# Reshaping a minibinder for a baseplate wedge protein

The target is a baseplate wedge protein.

Target sequence: MDKGISSPFVRGAQGYFKVDVGADLIKSNIAQILGTIPGERVMLPEFGCKLRNLLFEPMDTATYYLAKTYIVDAIILWEKRIYLNDVELEKDEDKGIFLVSLSWIYNETGTEESSMFLVGNMGVKINE

Starting binder: QEELEYKKKRYKFLFEILREAIKYFEKEAKKGNSPEAEEILKELKIIYKKYKKQYEKLLKKLKQ

Predicted starting complex, target first:
């Protein structure tokens, strides 16, 4: 019995192989980036964002600048269909989560979009 | 070309963020009591250098 599967990873588990074009696909990909710590993906260990490594640090000026850098670095590396206009970052100390607000432009359409993500130790959630 | 303009814009915001962060951590490292700041500054400069090289290569390819 030969399996014949040659792909090292498949997007089928996510349910969208192709497009819901535009902003919804981009938001979903950004959520995956922010929710993955580099090294968690065996086949692609560089993928992700170090932001979650900062969840247990106090939210001081050092953490703020480092967190913003990690976010921008990860997005520019792993989501090439957009460019960022703005990154705002807050921390909900009671819940231990980052509130990440992004303003970005979808290259294909030139359309400006805003999205917010809740990033915690359990993962990431798009805040509608 | 407008697509080329978007490629350049991808780096603009990154460099703004990195310059501000590097500036802050250079100041902290000069205080001489934060080995964490020195390590973070090293990391930021590696990131900055990487993207500066990529951006310069992009500009060379887009030299029209």

Every structure and outcome here comes from computer prediction, and none is confirmed by experiment.

## The first helix, near the target's Val72 and Ile76

Would you keep a mutant carrying R10Y and I40L? Drop it; predicted binding suffers badly. The binder's Arg10 hydrogen-bonds to the backbone of target Ile76 and Ile82, while its Ile40, on the second helix, rests against target Leu66. The mutant has no reliable docked structure, and neither mutation can be singled out.

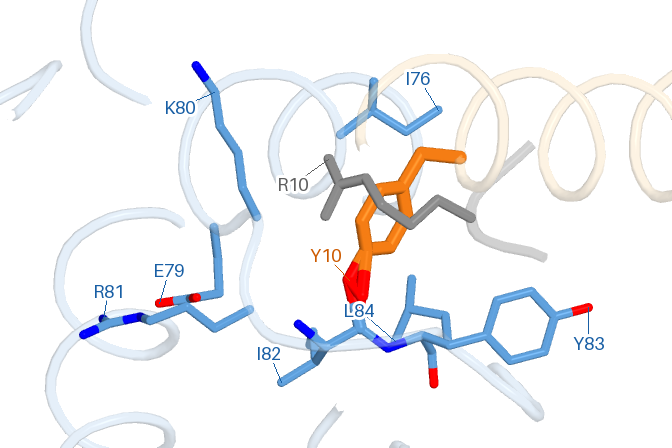
R10Y near target Ile76, Ile82 and Tyr83, with the old side chain gray, the new one orange and target residues blue. Throughout, dashed lines are the polar contacts of just the one model drawn; the description keeps to bonds found in a majority of the models.

Suppose I17V were present. Would the predicted binding be poorer? No, better, and this mutant becomes the running best. The binder's Val17 touches target Lys68 and Val72, just as isoleucine does. The smaller side chain may fit more comfortably, but the contacts don't explain the gain.

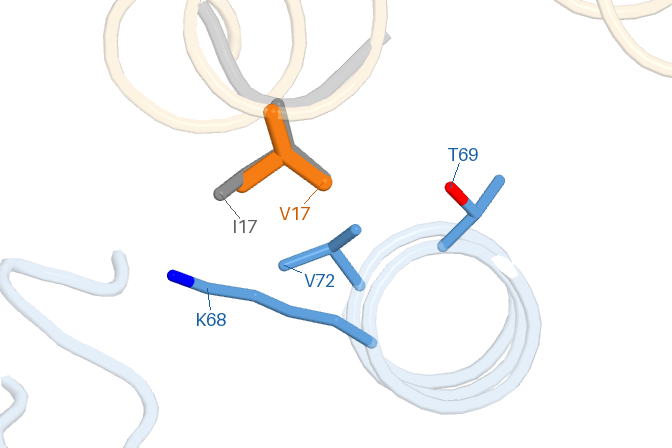
I17V beside target Lys68, Thr69 and Val72.

What happens to predicted affinity when R10N and I47L are introduced? It falls. The binder's Asn10 hydrogen-bonds to the backbone of target Ile82 and Leu84, giving up arginine's bonds to Ile76 and Glu79. On the second helix, Leu47 meets target Asp73, which isoleucine only grazes, while the binder's Glu43 loses its bonds to target Lys50 and Tyr70.

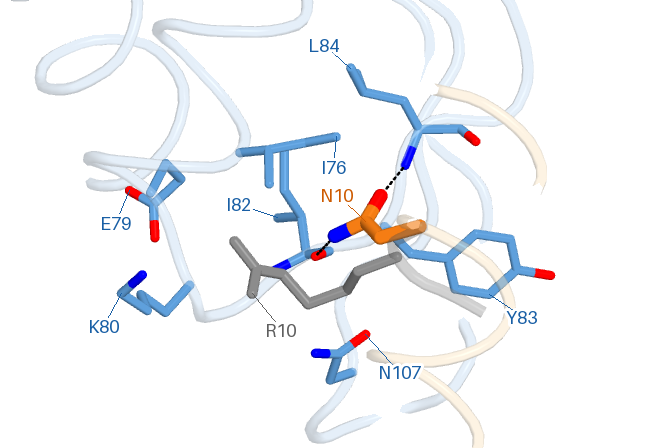
R10N near target Ile76, Ile82 and Leu84.

Would you keep R10N paired with N33G? Drop it; modelled binding weakens. Binder position 33 lies in a loop and makes no lasting target contact as either residue. Asn10 makes the same exchange of backbone bonds, and the binder's Tyr11 and Tyr51 both leave target Ile76.

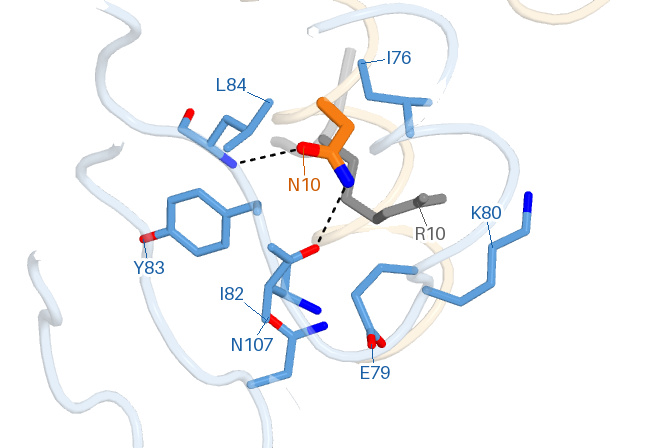
R10N with target Ile76, Glu79 and Leu84.

Suppose R10N were present alone. Would this be a poorer binder? Yes, the prediction is poorer, so the running best still carries only I17V. Again the binder's Tyr11 and Tyr51 lose target Ile76. In this setting, the shorter side chain may cost hydrophobic packing around that residue.

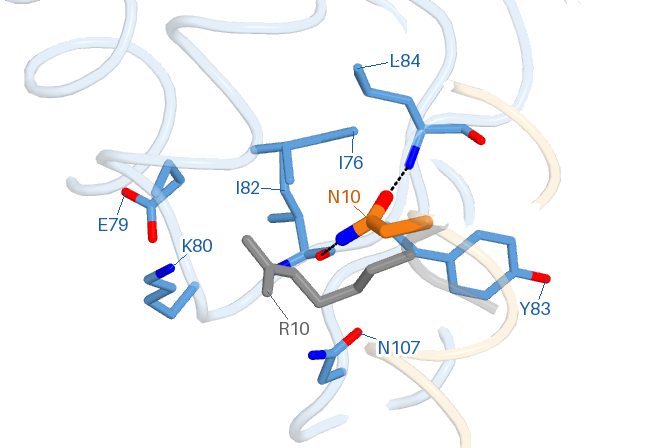
R10N among target Ile76, Lys80, Ile82 and Tyr83.

## Aromatic side chains on the first helix

What happens to predicted affinity with F13Y and Y24R? It falls steeply. The binder's Phe13 lies against target Val72 and the strand from Leu84 to Val87, and its Tyr24 covers target Thr61, Ala62 and Tyr65. Both mutations add polarity where rings pack, a possible cause, but the mutant has no dependable pose to inspect.

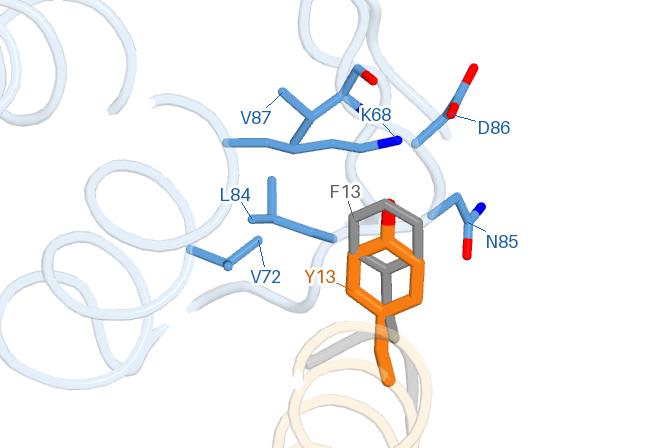
F13Y, laid onto the earlier design's pose, near target Val72, Leu84 and Val87.

Would you keep the Y24M mutant? Drop it; computed binding suffers. The binder's Met24 still reaches target Thr61 and Ala62 but misses Tyr65. Other contacts shift too, though the loss suggests that a flexible chain is a poor substitute for a ring against that tyrosine.

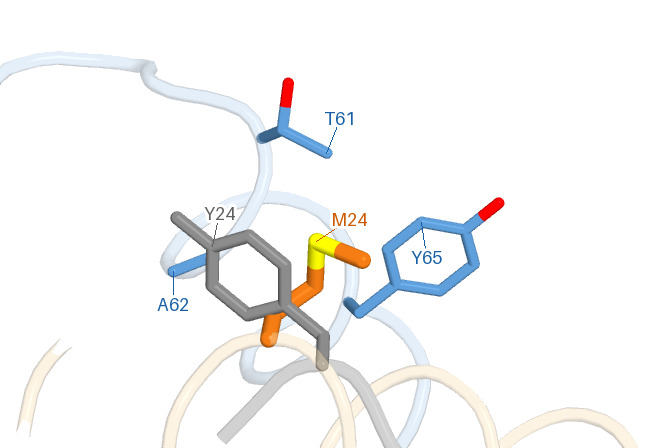
Y24M beside target Thr61, Ala62 and Tyr65.

## Around the target's Thr69 and Asp73

Suppose I47L and Y51R were both present on the second helix. Would predicted binding be poorer? No, better, and both join I17V in the running best. The binder's Tyr51 hydrogen-bonds to target Asp73 and touches Ile76; Arg51 instead forms a salt bridge with Asp73 and lies against Leu77. Binder Leu47 also packs against Asp73, while binder Lys50 loses its own bridge to it. Arginine suits an acidic partner, but neither mutation is tested alone.

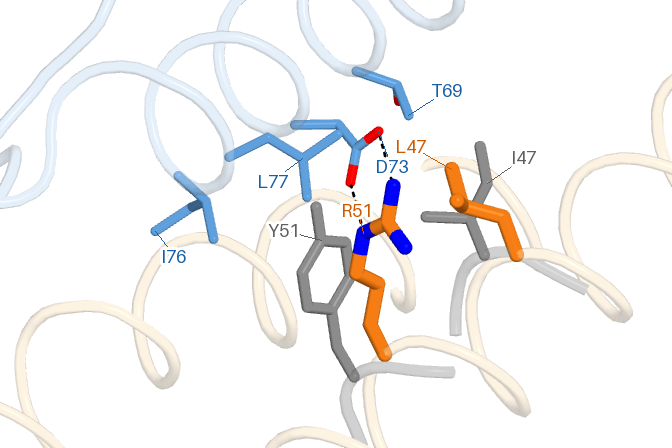
Y51R and I47L near target Thr69, Asp73 and Leu77.

What does predicted affinity do when A21D and L47V are introduced? It drops sharply. On the first helix, Asp21 keeps alanine's contact with target Tyr65 and adds a hydrogen bond to Thr69, while the binder's Val47 scarcely reaches target Asp73. The salt bridge from binder Glu43 to target Lys50 also goes. Burying a charge, thinning the packing, or both could be responsible.

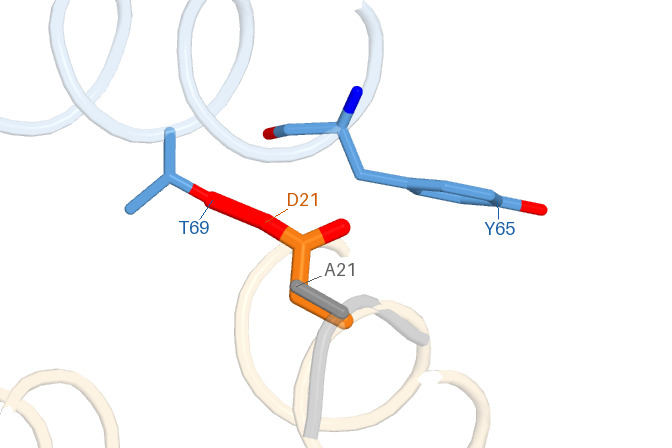
A21D beside target Tyr65 and Thr69.

Would you keep K9Y with L44Y? Either way; predicted binding hardly shifts, and the running best stands. The binder's Tyr9 touches target Tyr83, as lysine does. Where binder Leu44 only brushes the target, Tyr44 packs against Leu66 and Thr69 and hydrogen-bonds to Thr69 and the Tyr65 backbone. Those gains may be offset as binder Arg10 loses its bond to target Ile82 and its contact with Tyr83.

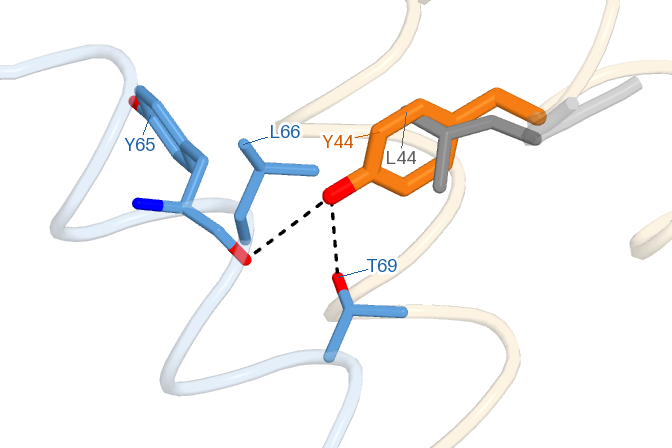
L44Y near target Tyr65, Leu66 and Thr69.

Suppose L14K were present on the first helix. Would this be a poorer binder? Yes, far poorer in the prediction. The binder's Lys14 keeps leucine's contacts with target Val72, Asp73 and Ile76, and even adds a salt bridge to Asp73. That bridge probably cannot repay the cost of drawing a charge out of water and placing it between hydrophobic side chains.

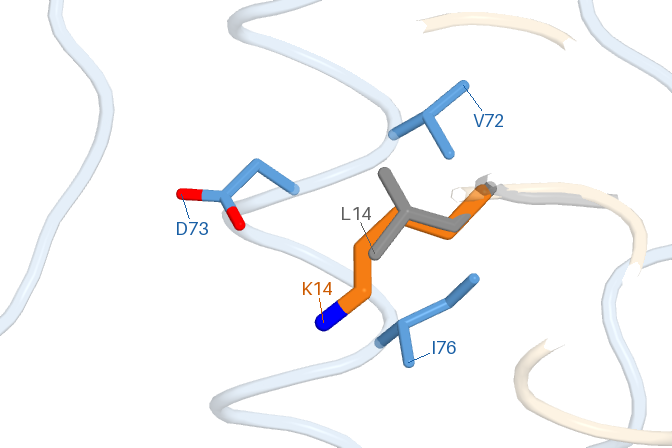
L14K among target Val72, Asp73 and Ile76.

What happens to predicted affinity with R10Q and L47W? It falls a long way. The binder's Gln10 trades arginine's backbone bonds to target Ile76 and Ile82 for one to Leu84. Bulky Trp47 spreads across target Thr69, Tyr70 and Asp73, hydrogen-bonding to the last, while binder Glu43 loses its bridge to target Lys50. Crowding is plausible, but either mutation could be at fault.

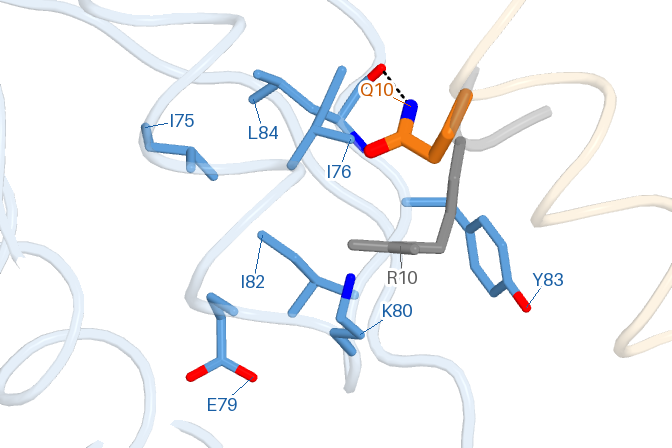
R10Q near target Ile76, Tyr83 and Leu84.

## The binder's N-terminal end

Would you keep K7Q together with R10N? Keep it; predicted binding improves, and both enter the running best. The binder's Gln7 rests on target Lys80, whereas Lys7 has no stable contact. Asn10 again bonds to the backbone of target Ile82 and Leu84, but this time binder Tyr11 stays on target Ile76. Removing two positive charges near target Lys80 may help. Because I47L and Y51R are now present too, the reversal from earlier R10N mutants cannot be credited to K7Q alone.

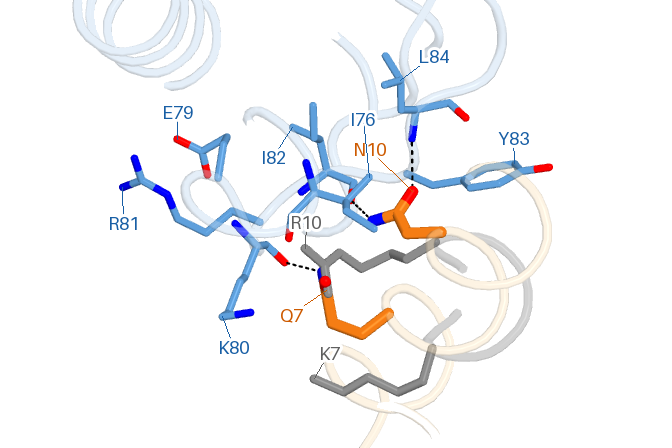
R10N and K7Q near target Lys80, Ile82 and Leu84.

Suppose E5I were present. Would predicted binding be poorer? No, about as good as before, and the mutation is left out. Neither glutamate nor isoleucine at binder position 5 holds a target contact, which probably explains the indifference.

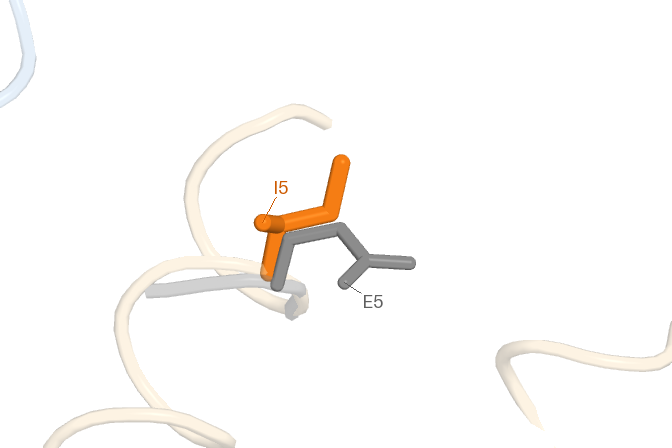
E5I, with no target residue close enough to draw.

What happens to predicted affinity when E2R and L18I are introduced? It holds steady, and neither is carried forward. The binder's Arg2 hydrogen-bonds to the backbone of target Asn107, where glutamate has no regular partner. Further along the helix, Ile18 loosens leucine's contact with target Thr69. The effects may cancel, or both may be small.

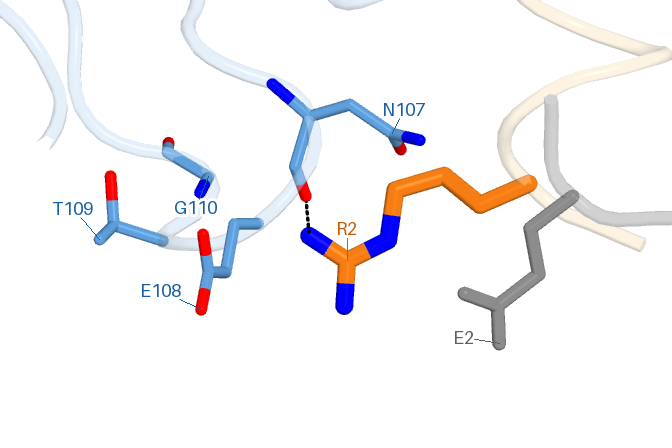
E2R near target Asn107 and Glu108.

Would you keep the K9M mutant? Either way; modelled binding stays level, so the running best is unchanged. The binder's Met9 lies against target Tyr83 just as lysine does, suggesting that this contact relies on the side chain's carbon atoms more than its charge.

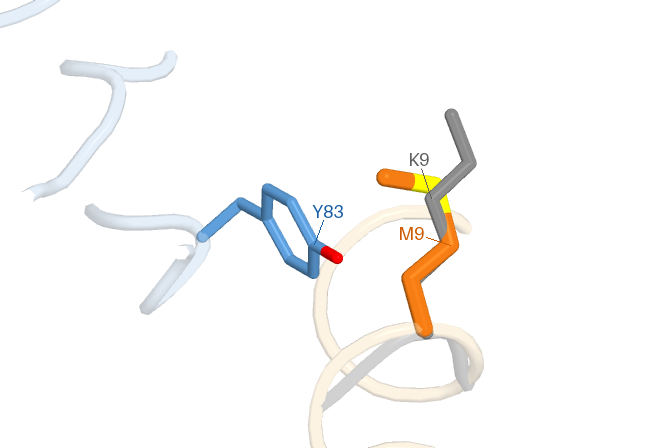
K9M beside target Tyr83.

## The interface as a whole

The best design carries K7Q, R10N, I17V, I47L and Y51R. It is predicted to bind far better than the starting binder, with a confidently modelled interface.

Best design: QEELEYQKKNYKFLFEVLREAIKYFEKEAKKGNSPEAEEILKELKILYKKRKKQYEKLLKKLKQ

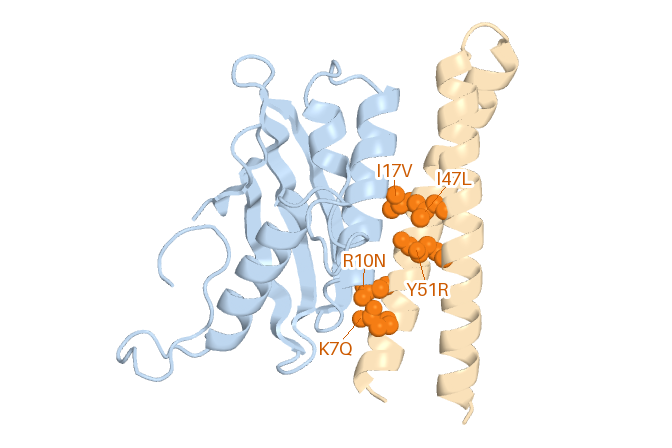
The final complex, with the target pale blue, the binder pale orange and side chains that differ from the start as orange spheres.

The predictions favor a largely hydrophobic face on the binder's first helix: Phe13 against target Val72 and Leu84, Leu14 against Val72 and Ile76, a compact Val17 by Lys68 and Thr69, and aromatic Tyr24 beside Tyr65. Binder position 10 does well with a side chain that hydrogen-bonds to the target's backbone around Ile82. Asparagine is favored there only in the design that also has Gln7, Leu47 and Arg51.

On the second helix, the predictions favor Leu47 and Arg51 together at target Asp73, with Glu43 keeping its bonds to target Lys50 and Tyr70. Binder positions 5 and 9 appear tolerant.

They argue against lysine at binder position 14 and methionine at 24. Less certainly, because these come only in pairs, they disfavor aspartate at 21, valine or tryptophan at 47, tyrosine or glutamine at 10, and added polarity at 13 and 24. Above all, they discourage placing a charge in the hydrophobic center, even when it offers a new salt bridge.